The target is a bacterial pterin-binding domain-containing protein, possibly just one domain of it. The site is a largely helical surface that mixes methionine and leucine side chains with polar and acidic ones.

Target sequence: MPRAHIDGLTNDQLILDPGIMPIGSDMEGNFKRLMGIIEMIHQDRDLAGINMSVGLSNFTVMLPSKKGDGSPVKSPLESAFLTMVMPPGLNYIVGSVKRKYKLLPDDHPAMQCLNDVLTRDGLNAVLRVMNYFT

The binder is a nanobody of 116 residues, starting as: QVQLVESGGGLVQPGGRLRLSCAASGFTFNQLARQWYRQSPGTERELVAAINLSNGKTDYGDSVKGRFTISRDNAKTTVYLEMNSLKPEDTATYYCSAQGIVFQYWGRGTQVTVSS

The predicted pose of the binder on its target:
Amino acid sequence: MPRAHIDGLTNDQLILDPGIMPIGSDMEGNFKRLMGIIEMIHQDRDLAGINMSVGLSNFTVMLPSKKGDGSPVKSPLESAFLTMVMPPGLNYIVGSVKRKYKLLPDDHPAMQCLNDVLTRDGLNAVLRVMNYFT
Amino acid sequence: QVQLVESGGGLVQPGGRLRLSCAASGFTFNQLARQWYRQSPGTERELVAAINLSNGKTDYGDSVKGRFTISRDNAKTTVYLEMNSLKPEDTATYYCSAQGIVFQYWGRGTQVTVSS
């Protein structure tokens, strides 16, 4: 895999933080934009091997901690995000993550929620996230 | 990095059947959808079938409804097109496509020829 030089560093020594925004109020499509940025970085051969970091707790900020049935909200959604961005062969570093996350199967409700959000705009995306926990 | 490889094309008689396969590799993100397109010489590519990878919803071009079926394997790396009751009008190069967030990815195509 080709390596790029940036001021005497190789790509595997670099960490790029594209920024992660709250999903529960995402009227402006920041989640879709972030996923597009990640796709573009992975397709850019000059960036091959670069690491990425996100502040994952910000993704679920202001969401309730539990659904009406008592099951958790934040950890499954954070795990779904990680599952989407940590495929085999990806050099990726999640920032100050203190929770233990699991890679989720495709049919997990949290995976379905985030996949649905990627195909929706504005209020429809926000309402989809609300439906996940109400 | 991304690769889509079609297979299963060939020569078939009218009324016949074929199954096309499209294997995907090198994707590091969710593909939103997979599609089959076709193109005859001198025409624009046309959508034949699509499947949403999240919910499995399918859609078809009017000329193939009821005859063609798109499906996917459990791993979602391979997508199929079952083609039944084939007609000479179905003769075309068939292309597999994958819809990412920013990019649309294409295979190189497989030829289907329906002829006596």

Nothing here is measured in an experiment: the structures and binding effects are all computed. Residues are numbered sequentially along each chain, without an antibody numbering scheme. Each step mutates the baseline, the best binder so far.

In the starting model, the binder's CDR3 loop lies against the target helix carrying E39 and Q43. CDR1 touches that helix and target M84, P87 and L118, while CDR2 reaches target N115 and D116.

What is the binding outcome of S54→H? Predicted binding is essentially unchanged, so the baseline stays. In CDR2, S54 rests against target N115 and hydrogen-bonds to target D116. Histidine can also donate a hydrogen bond, but this variant cannot be placed reliably enough to tell whether it does.

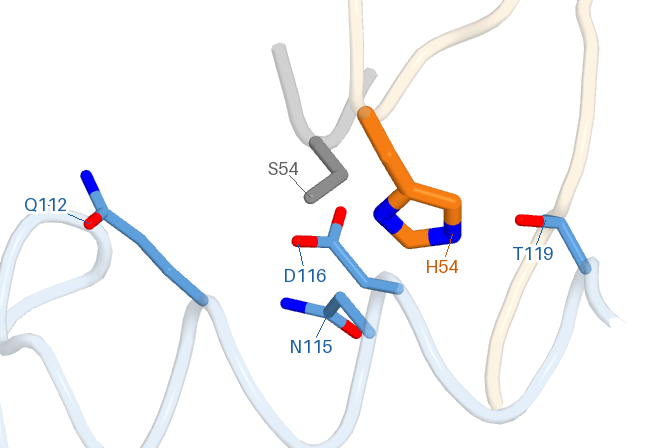
S54→H near target Q112, N115, D116 and T119, with the old side chain gray, the new one orange and target residues blue. These views use one predicted model apiece and draw its polar contacts as dashes; the discussion ignores those that don't recur across predictions.

Would N30→M, N52→Y and S54→H together disrupt binding? Yes, predicted binding suffers, and the set is dropped. In the baseline, N30 of CDR1 touches target M84, N52 of CDR2 has no lasting partner, and S54 bonds to target D116. All the replacements add bulk, but without a dependable pose the loss cannot be traced to any one.

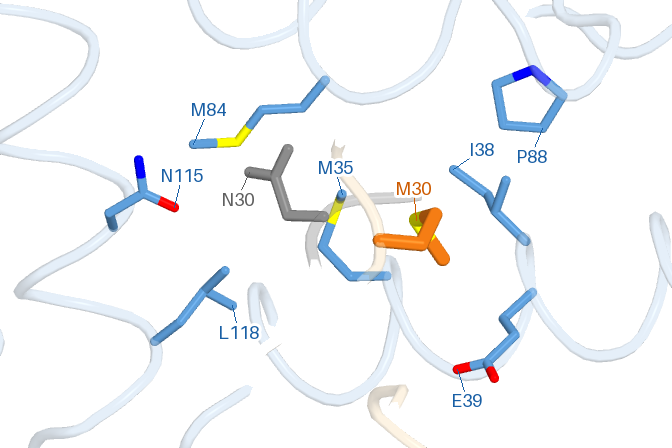
N30→M among target M35, I38, E39, M84, P88, N115 and L118.

Do F29→Y, I101→P and V102→A do anything to binding? Yes, they are predicted to weaken it and are discarded. F29 in CDR1 lies against target E39 and H42. In CDR3, I101 and V102 cover the surface around target G36, and both hydrogen-bond to target E39 through their backbones. Proline lacks a backbone NH and alanine covers less surface, so either could hurt, though the variant's placement is uncertain and no mutation is isolated.

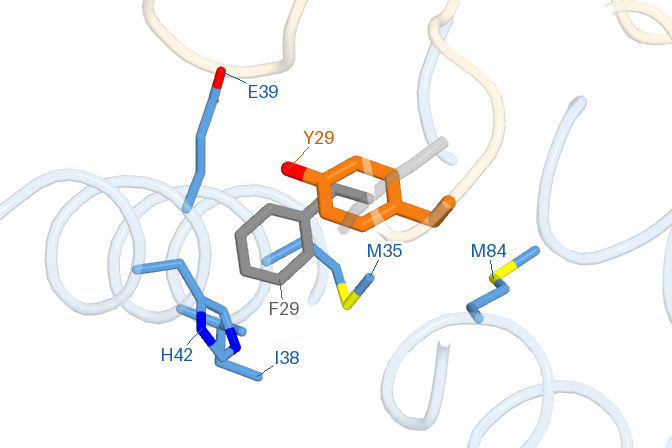
F29→Y, with the variant laid onto the earlier design's pose, near target M35, I38, E39, H42 and M84.

Do N30→D, R34→M and L53→K reduce the binder's hold on the target? Yes, the modelled hold is reduced, and the baseline stands. Only N30 has a steady target contact beforehand, with M84, while R34 in CDR1 and L53 in CDR2 have none. A negative charge beside that methionine may be costly, but every mutation here alters charge, and no trustworthy pose separates their effects.

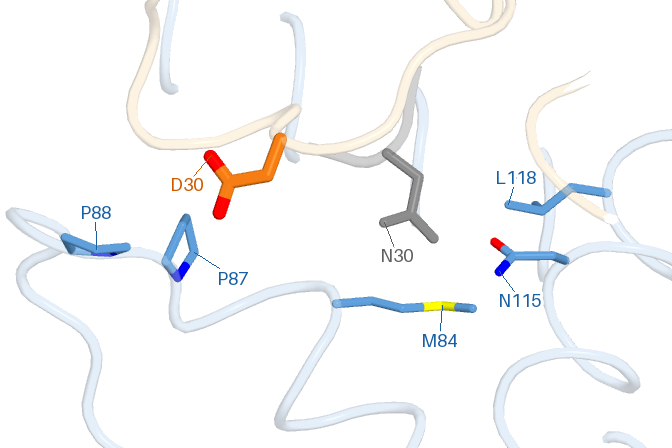
N30→D, with the variant superposed on the earlier design's pose, near target M84, P87, P88, N115 and L118.

Is F103→S affinity-enhancing, affinity-reducing or neutral? It is predicted to reduce affinity and is set aside. The ring of F103 in CDR3 lies across target E39, M40 and Q43. Serine cannot cover that area, which plausibly explains the loss in this baseline, although its own contacts are unresolved.

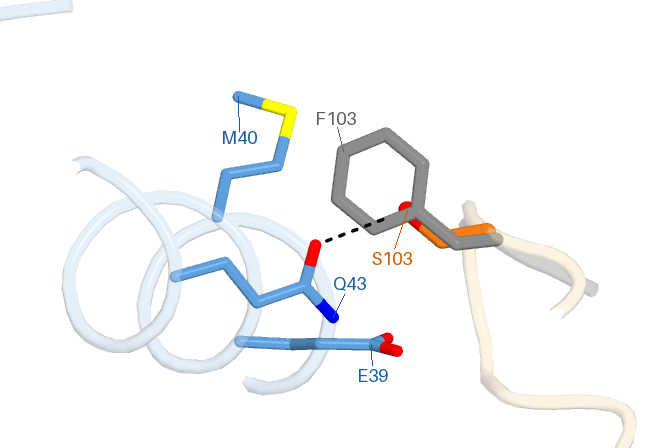
F103→S beside target E39, M40 and Q43.

How does binding fare with F29→T? Predicted binding is impaired, so F29 stays. Its broad ring meets target E39 and H42, and the short, branched threonine probably cannot span the same distance. The variant has no reliable pose to confirm this.

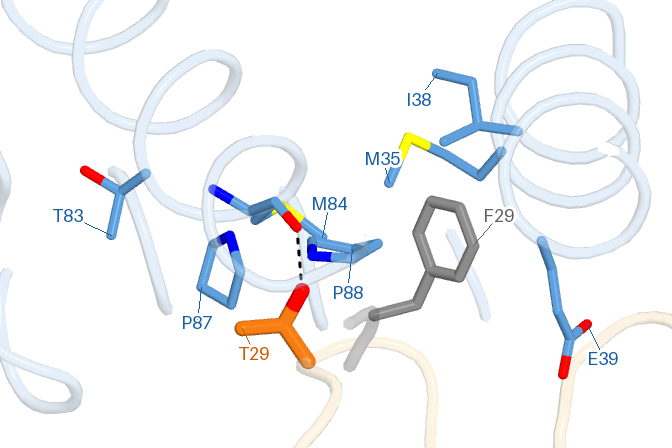
F29→T with target M35, I38, E39, T83, M84, P87 and P88.

Would N30→M alone disrupt binding? No, modelled binding looks undisturbed, and the baseline is retained. M30 keeps the asparagine's contact with target M84 and also reaches target L118, both suitable partners for a nonpolar side chain. Meanwhile binder T28 loses its contact with target H42, which may offset the gain.

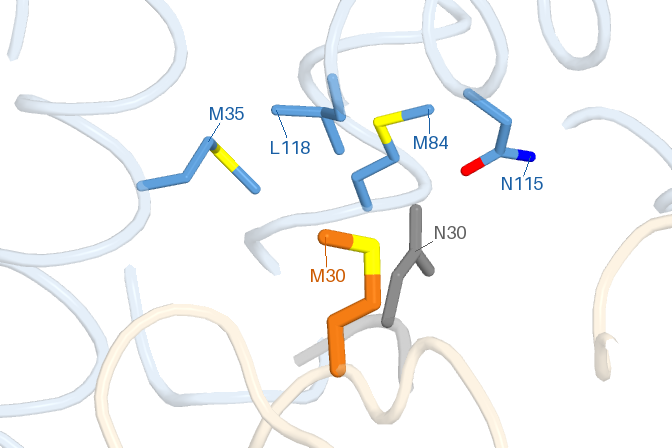
N30→M near target M35, M84, N115 and L118.

Does S54→N do anything to binding at all? Not really: it is computed to be neutral and is not adopted. Like serine, asparagine sits against target N115 and hydrogen-bonds to target D116, so it appears to do the same job.

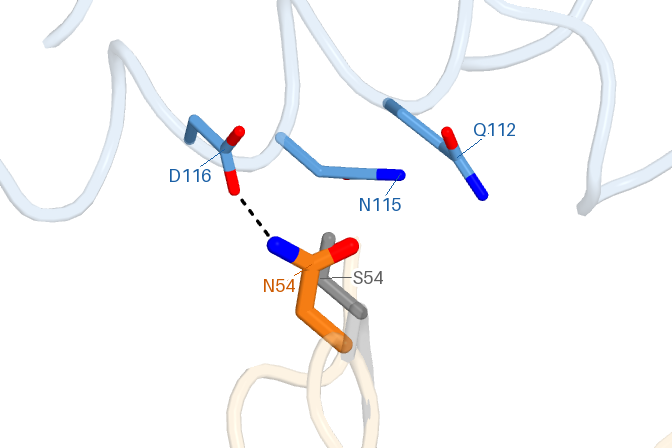
S54→N beside target Q112, N115 and D116.

Does V102→T loosen the binder's hold? Yes, the predicted hold is reduced, so valine stays. V102 fits against target G36 and M40, with its backbone bonded to target E39. Threonine has nearly the same shape but trades a methyl for a hydroxyl. Its placement is uncertain, but the result suggests that this spot prefers a nonpolar group.

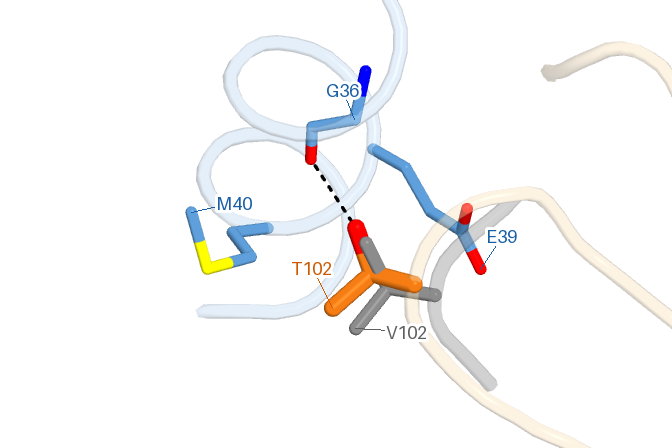
V102→T beside target G36, E39 and M40.

Is the combination of F29→Y, V102→T and F103→S affinity-enhancing, affinity-reducing or neutral? It is computed to reduce affinity and is dropped. The original residues all meet the helix around target E39, and each replacement is more polar. Both CDR3 mutations have already scored as predicted losses alone, so this result, which comes without a clear pose, says little about Y29.

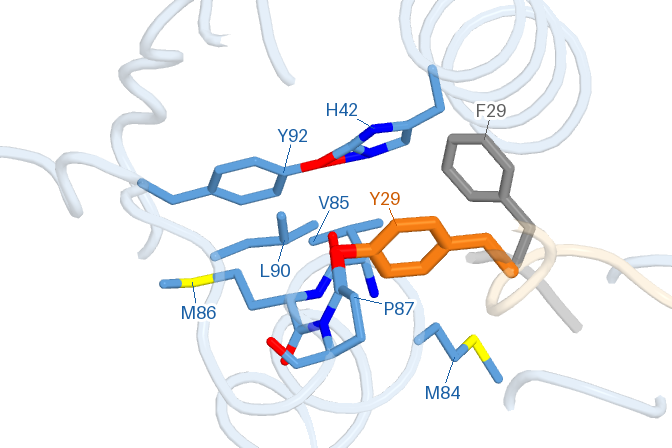
F29→Y with target H42, M84, V85, M86, P87, L90 and Y92.

What is the binding outcome of N52→Y, S54→H and F103→S together? Predicted binding improves, and this becomes the baseline. Y52 reaches target T119, where N52 had no steady contact. H54 keeps serine's interactions with target N115 and D116 and adds a backbone hydrogen bond with target Q112. S103 exchanges the ring's packing for hydrogen bonds to target E39 and Q43, including a backbone bond with E39. Binder Y105 shifts its hydrogen bond from target E39 to Q43.

The mutations seem to depend on one another, since in the predictions S54→H alone is neutral and F103→S alone is harmful. One possibility is that a smaller residue in CDR3 lets the binder settle so that the enlarged CDR2 fits.

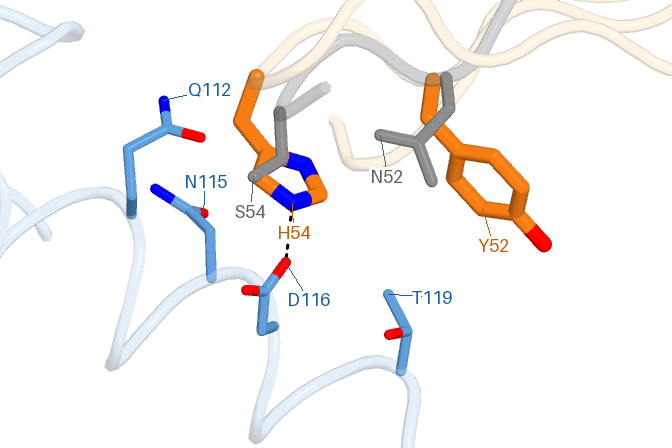
S54→H and N52→Y near target Q112, N115, D116 and T119.

Would H54→S now disrupt binding? Yes, predicted binding is severely disrupted, and H54 stays. The histidine engages target Q112, N115 and D116, and with serine restored the binder has no dependable pose. This isolates H54 as important alongside Y52 and S103, even though it makes little difference in the starting design.

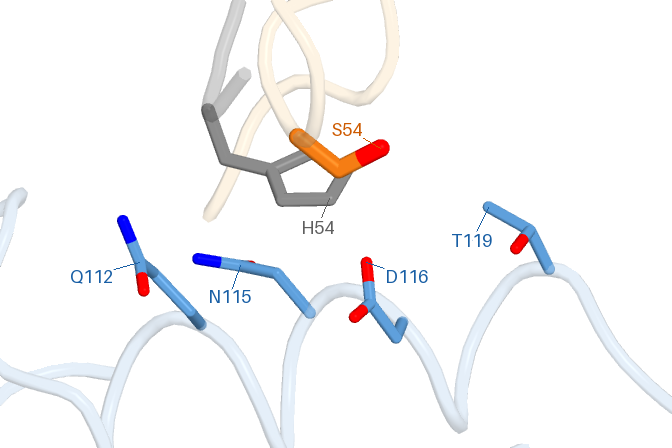
H54→S beside target Q112, N115, D116 and T119.

Does F29→Y on its own do anything to binding? Not really: the prediction is neutral, and the baseline keeps F29, which now touches target E39, H42 and P87. Tyrosine retains target E39 and H42, leaves P87, and both touches and hydrogen-bonds to Q43. Taken with the threonine result, this suggests that the aromatic ring matters more than an added hydrogen bond.

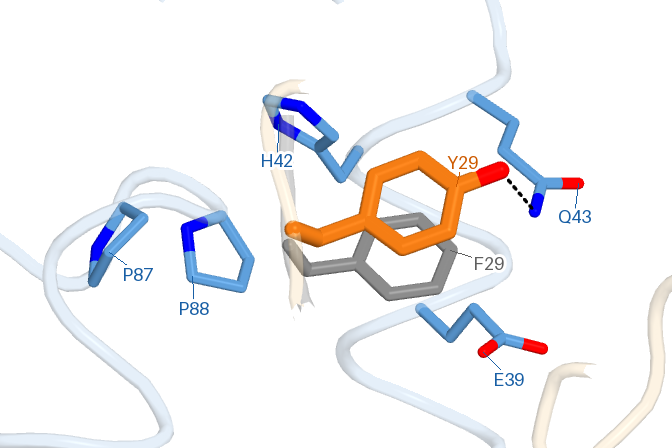
F29→Y near target E39, H42, Q43, P87 and P88.

Does N30→M reduce this baseline's hold on the target? No, the predicted hold becomes firmer, and the mutation is carried forward. Here N30 has no steady target contact, whereas M30 lies against target M84 and L118. Binder F29 also gains a contact with target M35. Methionine may help now because it fills a vacancy, whereas earlier it replaced a residue already touching the target.

This design differs from the second step's variant only by F103→S. With M30, Y52 and H54 present, the predictions therefore prefer serine at binder position 103, reversing their preference in the starting design.

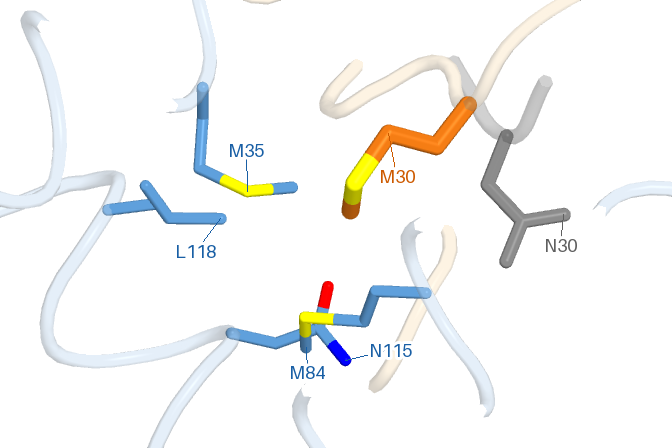
N30→M among target M35, M84, N115 and L118.

Is R34→M affinity-enhancing, affinity-reducing or neutral? It is predicted to enhance affinity and joins the baseline. Neither arginine nor methionine at this CDR1 position makes steady contact with the target. Elsewhere, binder F29 gains a contact with target P87, while binder K76, in the framework, loses a salt bridge to target D106. These contacts do not clearly explain the gain, which may be an indirect effect on how the loops sit.

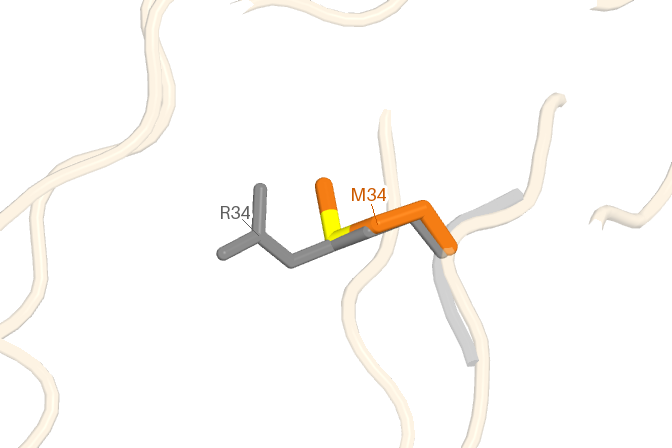
R34→M, with no target residue close enough to be drawn.

The best design overall carries N30→M, R34→M, N52→Y, S54→H and F103→S. It is predicted to bind far better than the start, with moderate confidence in the modelled interface.

Final sequence: QVQLVESGGGLVQPGGRLRLSCAASGFTFMQLAMQWYRQSPGTERELVAAIYLHNGKTDYGDSVKGRFTISRDNAKTTVYLEMNSLKPEDTATYYCSAQGIVSQYWGRGTQVTVSS

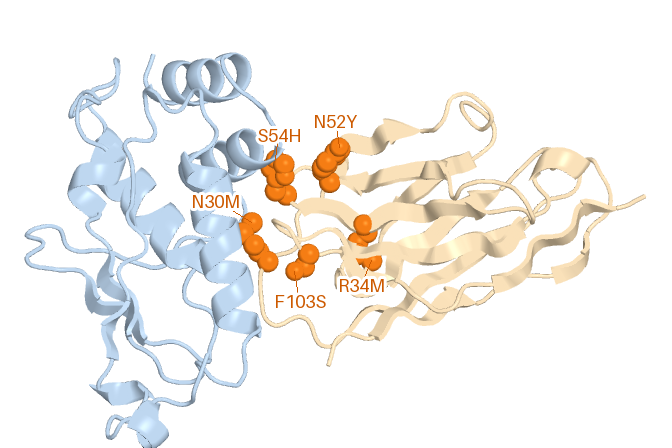
The whole final complex, with the target pale blue, the binder pale orange and side chains that differ from the start as orange spheres.

Against this target, the predictions favor a binder that combines nonpolar packing with hydrogen bonds to the acidic residues. In CDR3, that means nonpolar I101 and V102 over target G36, with their backbones bonded to target E39, and hydroxyl-bearing S103 and Y105 toward target Q43. In CDR1, they favor an aromatic ring at 29 against target E39 and H42, nonpolar M30 and L32 toward target L118, and methionine over arginine at 34, outside the direct contacts. In CDR2, they favor H54 against target Q112, N115 and D116, accompanied by Y52 on target T119, though Y52 is never tested alone.

The predictions disfavor threonine at binder positions 29 and 102. P101, A102, D30 and K53 are suspect, but appear only in losing combinations. Above all, they favor keeping Y52, H54 and S103 together, since no variant with only part of that set improves on its baseline.